The target is the DUF6966 domain-containing protein from Salmonella enterica.

Target sequence: MKEKIRSTINDIIIVLQDNNERYWGNIFKEYLILLDGDYEQCIYNMKTLYGGMGSFNDLVLHKAGIPDKDENNKLDLLRHELYGLLK

Starting minibinder: HILDKQHVKYMLKALFKKEVYKLGIDLLYDPYVKNPDELVYIIKNPTEEKKKIIEKVFEELKNKILEKYKDNFKEEPKITLSIEGDTVYIKVD

Backbone model:
Amino acid sequence: MKEKIRSTINDIIIVLQDNNERYWGNIFKEYLILLDGDYEQCIYNMKTLYGGMGSFNDLVLHKAGIPDKDENNKLDLLRHELYGLLK
Amino acid sequence: HILDKQHVKYMLKALFKKEVYKLGIDLLYDPYVKNPDELVYIIKNPTEEKKKIIEKVFEELKNKILEKYKDNFKEEPKITLSIEGDTVYIKVD
């Protein structure tokens, strides 16, 4: 379980970095550290990613002012997988 | 630049929740969406008045997107909304 969560977080970081999402990329790097330091706190904190207005769940990746189809498809799959792992 | 139904889906994801929030309606995007051609939202504290507002915002936003990008589609995508209980489904095709 923990290793699947780590792998999913790493994959999310790659997508965020490739799309210049510095704010969210840094947050997920902090989750990666917390995952080893306090697993239960990390899981609790990551549940807020799927919260209300302006959360990670609302993020749409753009290139040149247009949503990027392939990058958002990748992010959606990873976001879906992570959500399942946190339950 | 040629746009398709998936681009419209993500344009709606970027805008729809924000537009209804301006009118006092809180939607939660369902991260368990299994159909790549759908957006699914849960209405917080649903009422018939909120559902009517949601439908109106959807139609206005859809029409704006389709008009703005009419020359970028090979074929105009079909976008529909349905509301079942507390759940909003937006389907693109």
């Amino acid at each position: 379980m923990k290793e699947k969560i780590r792998s999913t977080i790493n994959d999310i970081i790659i997508v965020l970095q490739d799309n210049n999402e510095r704010y969210w990329g840094n947050i997920f790097k902090e989750y990666l550290i917390l995952l080893d330091g306090d697993y239960e706190q990390c899981i609790y904190n990551m549940k807020t990613l799927y919260g209300g207005m302006g959360s990670f769940n609302d993020l749409v990746l753009h290139k040149a002012g247009i949503p990027d189809k392939d990058e958002n498809n990748k992010l959606d799959l990873l976001r879906h997988e992570l959500y399942g792992l946190l339950k | 630049h040629i746009l398709d139904k998936q681009h419209v889906k993500y344009m709606l994801k970027a805008l729809f929740k924000k537009e209804v929030y301006k009118l006092g309606i809180d939607l939660l995007y369902d991260p368990y969406v299994k159909n790549p051609d759908e957006l699914v939202y849960i209405i917080k504290n649903p009422t018939e008045e909120k559902k009517k507002i949601i439908e109106k915002v959807f139609e206005e936003l859809k029409n704006k997107i389709l008009e703005k990008y009419k020359d970028n589609f090979k074929e105009e995508p079909k976008i529909t909304l349905s509301i079942e209980g507390d759940t909003v489904y937006i389907k693109v095709d």

All structures and binding outcomes described here come from computation, and none has been measured.

## Mutant 1: H7F

H7F, in the binder's first helix, is predicted to weaken binding. His7 packs against the target's Lys69, whereas the Phe7 mutant has no reliable bound structure from which to read contacts. The site may prefer a smaller, more polar ring. The starting design stays.

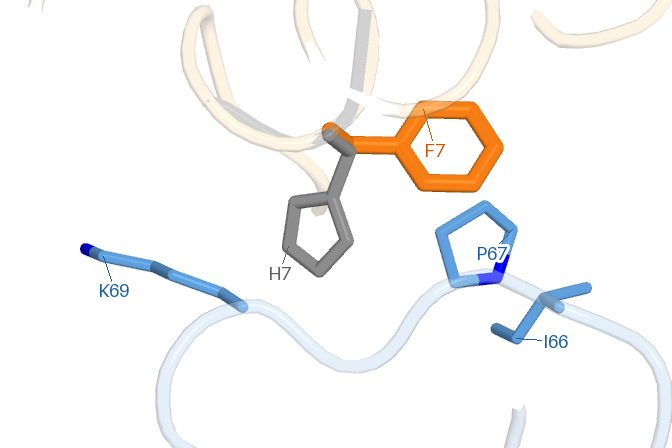
H7F near the target's Ile66, Pro67 and Lys69, with the old side chain in gray, the new one in orange and target residues in blue. Throughout, dashed lines are the polar contacts of just the one model drawn; some don't hold up in repeat predictions, and the text doesn't count them.

## Mutant 2: K17R

With K17R, further along the same helix, predicted binding is essentially unchanged. Lys17 packs on the target's Met53 and Asp58 and forms a salt bridge with Asp58. Arginine keeps the positive charge and all these contacts, which probably explains the tie. It also reaches the target's Gly52, while the binder's Tyr32 loses contact with the target's His80. The mutation is not kept.

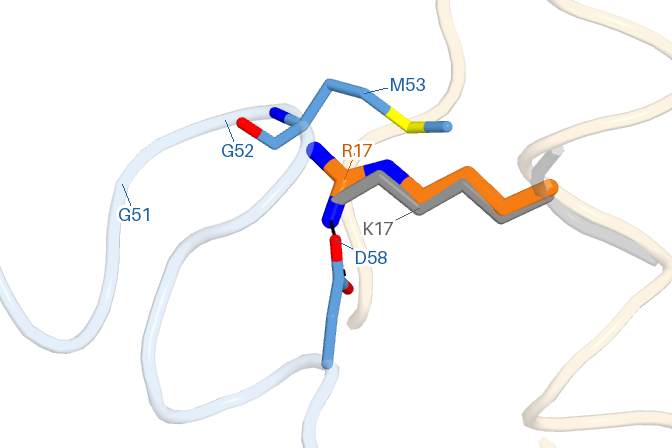
K17R with the target's Gly52, Met53 and Asp58.

## Mutant 3: K13N

K13N reduces predicted binding. In the first helix, Lys13 hydrogen bonds to the backbone of the target's Asn57, packs on Val60 and forms a salt bridge with Asp76, despite the like charge of the target's Arg79 nearby. Asparagine is neutral and probably too short to span these partners, although the mutant's placement is too uncertain to confirm this. Lys13 stays.

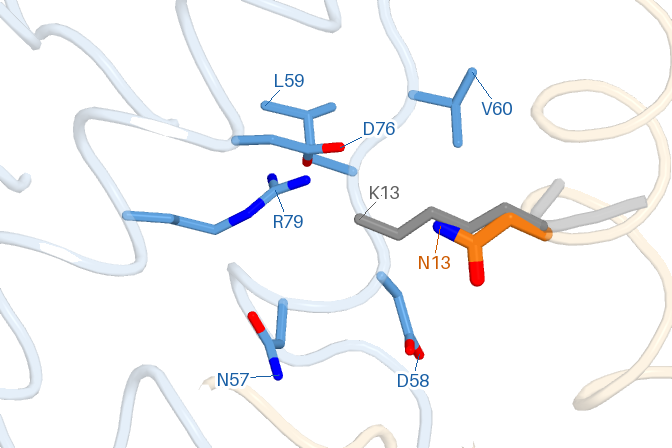
K13N among the target's Asn57, Val60, Asp76 and Arg79.

## Mutant 4: Y10E and Y29F

Together, Y10E and Y29F are predicted to weaken binding sharply. Tyr10, in the first helix, packs on the target's Pro67, Asn72 and Asp76. It also hydrogen bonds to the backbones of Asn72 and Asn73 and the side chains of Asn73 and Asp76. Tyr29, in the binder's first strand, packs on the target's Asn57 and hydrogen bonds to it through its own backbone.

No dependable complex emerges for this mutant. Glu10 is the likelier cause, since it removes a ring and puts negative charge near the target's Asp76, while Phe29 lacks only a hydroxyl. The two effects cannot be separated, however, and both mutations are dropped.

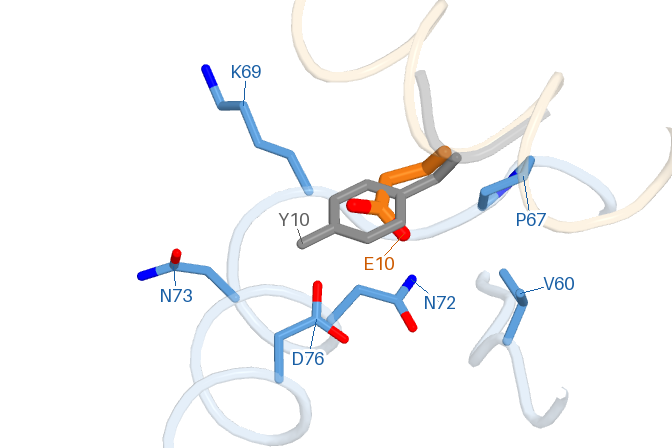
Y10E with the target's Pro67, Asn72, Asn73 and Asp76.

## Mutant 5: L28V

Predicted binding stays about the same with L28V. Leu28, in the first strand, only grazes the target's Tyr50 and Gly51, and the shorter valine still brushes Tyr50. There seems to be little contact here to lose. The starting design remains the best design so far.

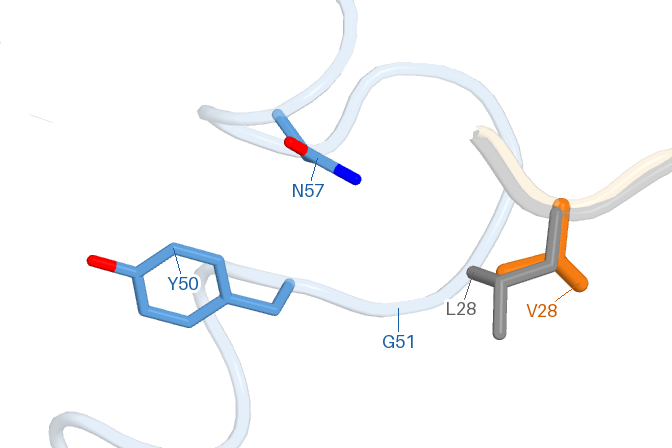
L28V near the target's Tyr50, Gly51 and Asn57.

## Mutant 6: Y32E

Y32E, in the loop after the first strand, is predicted to strengthen binding. Tyr32 lies against the target's His80, Tyr83 and Gly84. Glutamate keeps the packing on Tyr83 and adds a salt bridge to Lys87, the target's last residue. This charge pairing appears to outweigh both the lost ring contacts and a lost hydrogen bond between the backbone of the binder's Pro31 and the target's His80. The mutant becomes the best design so far.

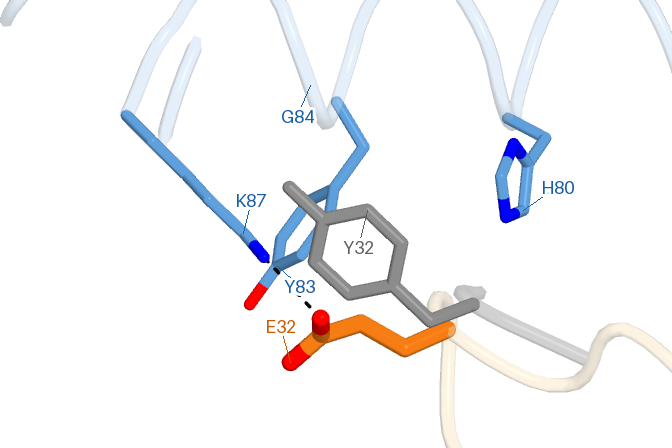
Y32E with the target's His80, Tyr83, Gly84 and Lys87.

## Mutant 7: Q6F

Q6F leaves predicted binding much as it was. Gln6, early in the first helix, packs on the target's Lys69, and phenylalanine does the same. The binder's Asp4 also gains packing on that lysine, to no evident benefit. Either a polar or an aromatic side chain seems able to rest here, and Gln6 is retained.

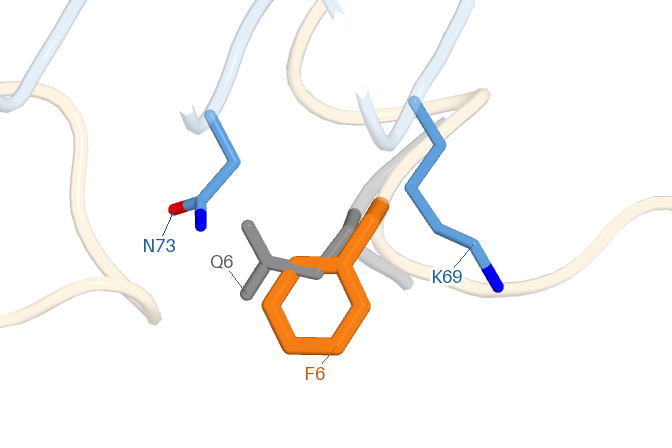
Q6F beside the target's Lys69 and Asn73.

## Mutant 8: K9E

Predicted binding is reduced by K9E. Lys9, in the first helix, makes only glancing contact with the target's Asp76, and Glu9 makes no consistent contact at all. The binder's Asp4 and Tyr10 gain packing on the target's Lys69 and Val60, respectively. However, the binder's Lys13 and Tyr29 both lose their hydrogen bonds to the target's Asn57, and Lys13 no longer packs on Asp58.

Reversing the charge near an acidic target residue may shift the helix, which would explain how so marginal a position can matter. Lys9 stays.

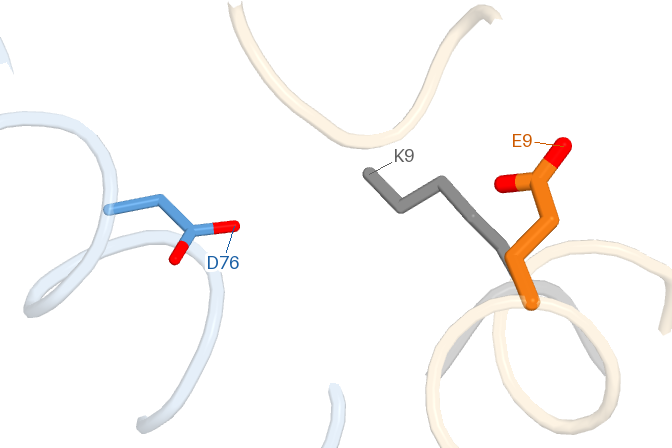
K9E near the target's Asp76.

## Mutant 9: K17A and Y29L

With K17A and Y29L combined, predicted binding is improved. Ala17 gives up the lysine's packing and its salt bridge to the target's Asp58, and only skims Met53. In the strand, Leu29 keeps both the backbone hydrogen bond and the packing that tyrosine had with the target's Asn57.

The contacts do not explain the gain, and neither mutation is tested alone. The result does suggest that the Asp58 salt bridge is dispensable, perhaps because exposed charges are already well satisfied by water. Both mutations join Y32E in the best design so far.

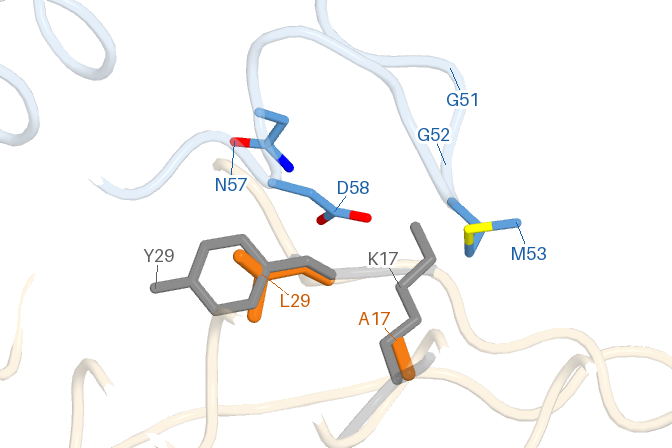
K17A and Y29L with the target's Met53, Asn57 and Asp58.

## Mutant 10: K13I and A17L

The pair K13I and A17L greatly reduces predicted binding. Both put hydrophobic side chains on the first helix, and the mutant cannot be placed on the target with confidence. Isoleucine cannot reproduce Lys13's salt bridge to the target's Asp76 or its hydrogen bond to Asn57, a plausible cause given the K13N result. The effect of enlarging Ala17 beside the target's Met53 is unknown. Neither mutation is kept.

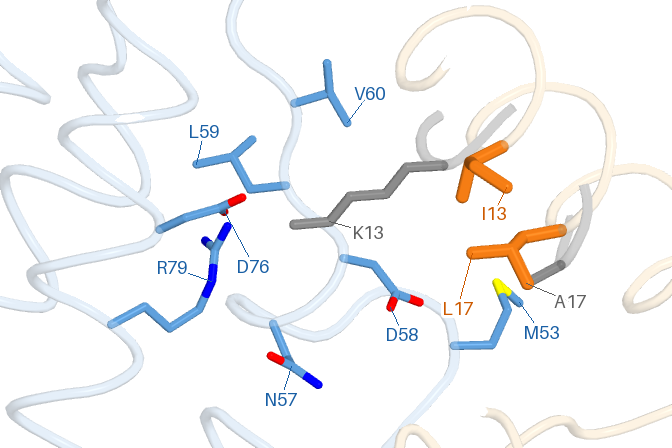
K13I and A17L laid onto the earlier design's pose, near the target's Met53, Asn57, Val60 and Asp76.

## Mutant 11: H7W

H7W is predicted to weaken binding. Where histidine packs on the target's Lys69, tryptophan instead packs on Pro67 and hydrogen bonds to its backbone. The binder's Tyr10 loses its own contact with Pro67 and picks up packing on the target's Lys69 and Asn73. The bulky ring may therefore gain its contacts at Tyr10's expense. As with H7F, a larger and more hydrophobic ring fares worse, so His7 remains.

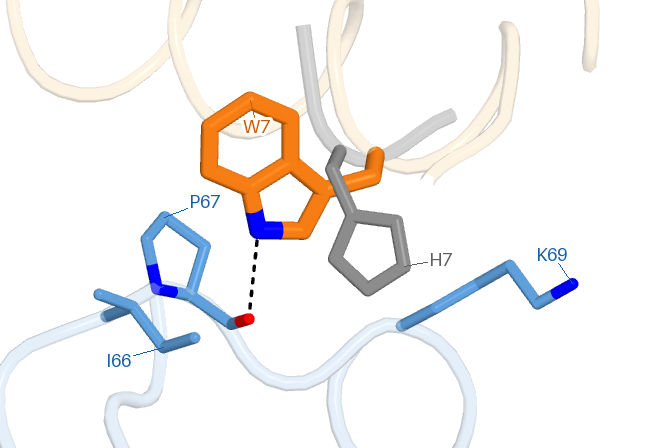
H7W with the target's Ile66, Pro67 and Lys69.

## Mutant 12: V33N

V33N makes no appreciable difference to predicted binding. Val33, in the binder's loop, has only slight contact with the target's His80. Asn33 hydrogen bonds to that histidine through its backbone, so the new side chain itself apparently adds little. The mutation is set aside.

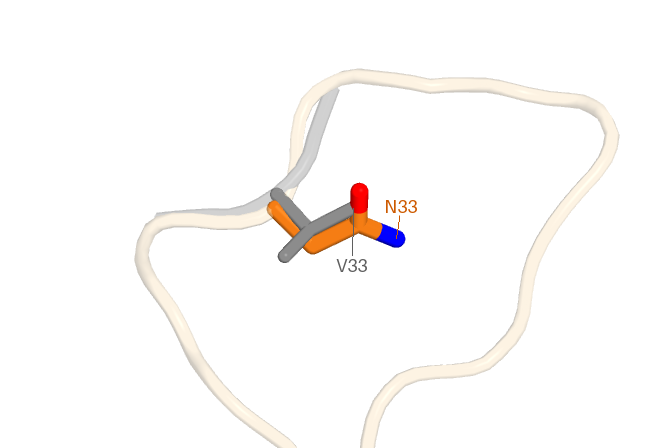
V33N, with no target residue close enough to be drawn.

## Mutant 13: L28Y

Predicted binding is effectively unchanged by L28Y. Leu28 just brushes the target's Tyr50, Gly51 and Gly52, whereas tyrosine packs on both glycines and hydrogen bonds to the backbone of Tyr50. These extra contacts bring no clear gain. Taken with L28V, this suggests a position that tolerates a range of sizes. Leu28 stays.

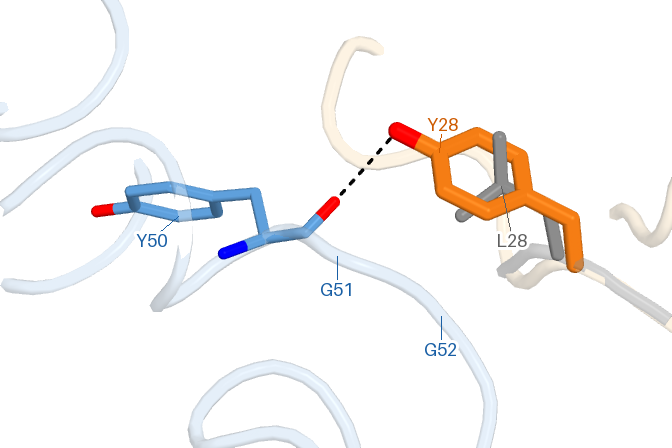
L28Y with the target's Tyr50, Gly51 and Gly52.

## Mutant 14: P31K

P31K is predicted to weaken binding substantially. Pro31, in the binder's loop, packs on the target's Tyr50 and Tyr83. Lysine retains both contacts and adds a hydrogen bond to the Tyr50 backbone, while the binder's Lys18 gains packing on the target's Met53.

The contacts alone do not account for the drop. Proline may hold the loop in shape, and its compact nonpolar ring may suit the two tyrosines better than a flexible, charged chain. Pro31 is retained.

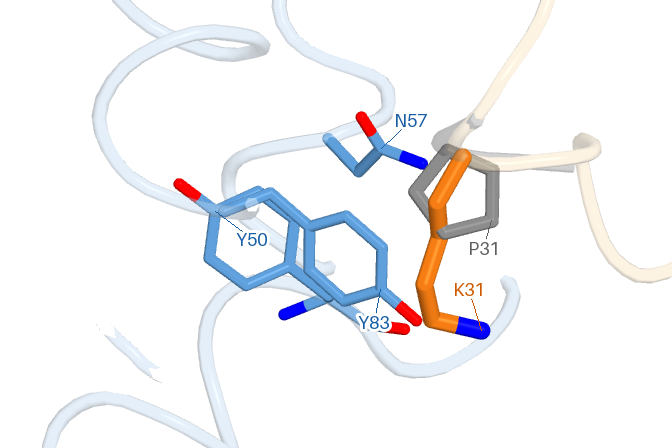
P31K with the target's Tyr50, Asn57 and Tyr83.

## Mutant 15: L29H

With L29H, predicted binding is reduced. The strand keeps its backbone hydrogen bond to the target's Asn57, but histidine replaces leucine's packing on that residue with another hydrogen bond. Tyrosine and leucine both pack here, so close side-chain contact may be worth more than an added polar bond, which has to compete with water. Leu29 stays.

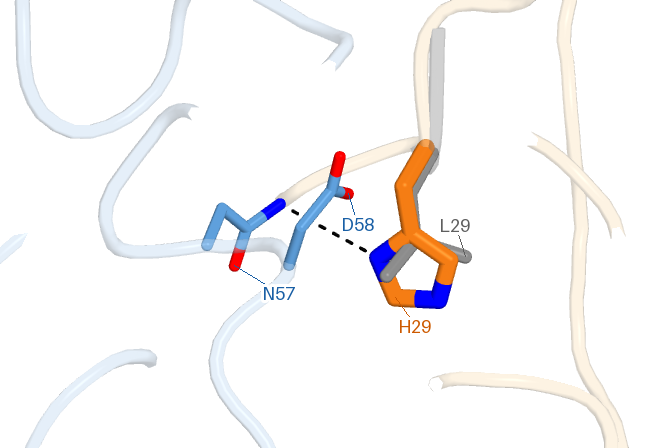
L29H beside the target's Asn57 and Asp58.

## Mutant 16: K13N

Made this time on the design carrying K17A, Y29L and Y32E, K13N again reduces predicted binding. Now the contacts can be read: Asn13 packs only on the target's Val60. The salt bridge to Asp76, the hydrogen bond to Asn57 and the packing on Asp58 are all gone. This supports the idea that lysine's reach and charge are worth its closeness to the target's Arg79. The mutation is discarded.

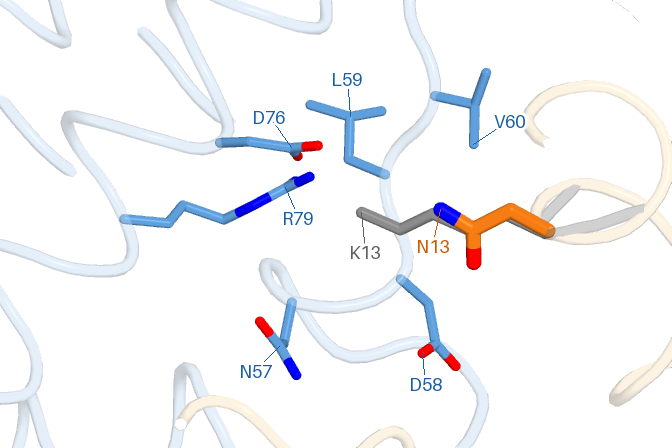
K13N with the target's Asn57, Asp58, Val60 and Asp76.

## Mutant 17: K13P and A14R

Predicted binding falls steeply with K13P and A14R, and no trustworthy bound structure is obtained. Proline removes Lys13's charge and hydrogen-bonding group, and it tends to disrupt a helix. Arginine puts a long, charged chain where the small Ala14 packs on the target's Val60. Either could be responsible, and neither is carried forward.

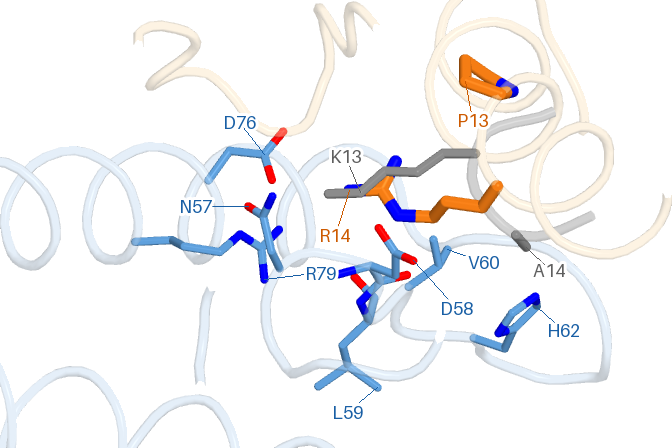
K13P and A14R laid onto the earlier design's pose, near the target's Asn57, Val60, His62 and Asp76.

## Mutant 18: K34L

K34L improves predicted binding. Lys34, in the binder's loop, hardly reaches the target's His80, whereas leucine packs against Asp76, Leu77 and His80 along a target helix. A branched nonpolar side chain probably covers this surface, especially Leu77, better than a mobile lysine does. The mutation is added to the best design so far.

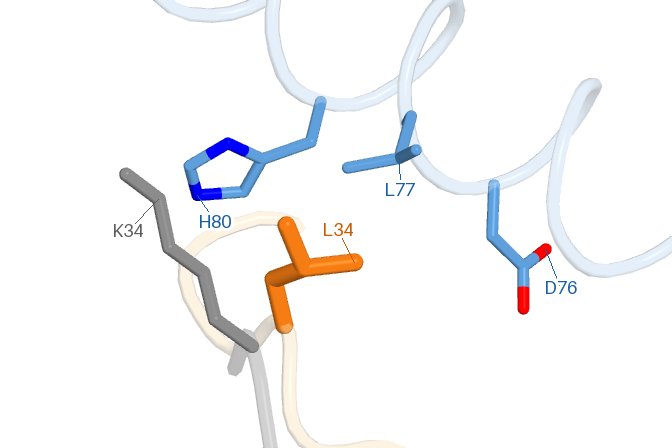
K34L with the target's Asp76, Leu77 and His80.

## Mutant 19: Y21W

After Y21W, predicted binding is about level with the best design so far. Tyr21, in the first helix, packs on the target's Met53, and tryptophan does likewise without finding another partner. Either ring seems sufficient to cover the methionine, so Tyr21 stays.

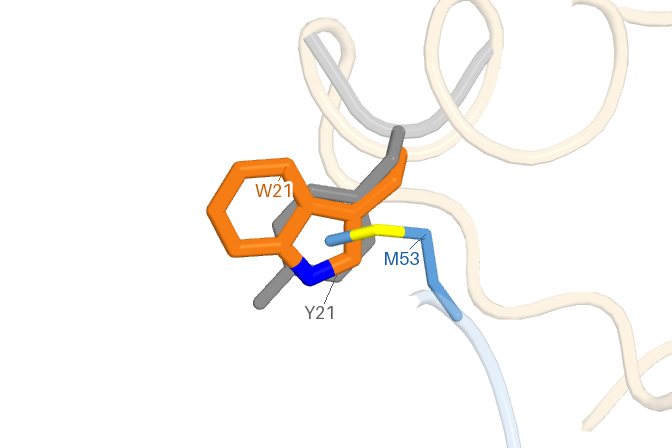
Y21W beside the target's Met53.

## What the predictions favor

The best design overall is mutant 18, which carries K17A, Y29L, Y32E and K34L. Its interface is modelled with confidence, and it is predicted to bind much more strongly than the starting design.

Final sequence: HILDKQHVKYMLKALFAKEVYKLGIDLLLDPEVLNPDELVYIIKNPTEEKKKIIEKVFEELKNKILEKYKDNFKEEPKITLSIEGDTVYIKVD

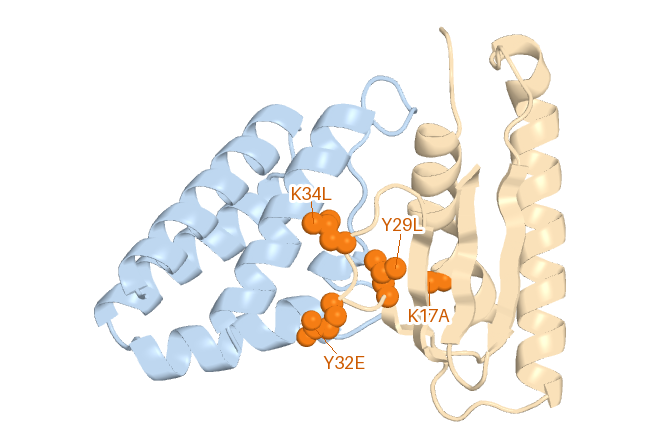
The whole final complex, with the target in pale blue, the binder in pale orange and the side chains that differ from the start as orange spheres.

On the binder's first helix, the predictions favor a long, positive side chain at position 13, where lysine links the target's Asn57 and Asp76. They also favor histidine over larger rings at position 7, beside the target's Lys69. Tyr10, with its packing and hydrogen bonds, and the small Ala14 against the target's Val60 look important too, although each was changed only in a double mutant.

In the strand and loop, the favored residues are one that packs on the target's Asn57 at position 29, proline against its Tyr50 and Tyr83 at 31, an acid facing its Lys87 at 32, and leucine over its Leu77 and His80 at 34. Binder positions 6, 17, 21, 28 and 33 appear more forgiving.

The changes to avoid are replacing Lys13, adding negative charge near the target's Asp76 at position 9 and probably 10, and trading well-seated residues at 7, 29 or 31 for an extra hydrogen bond.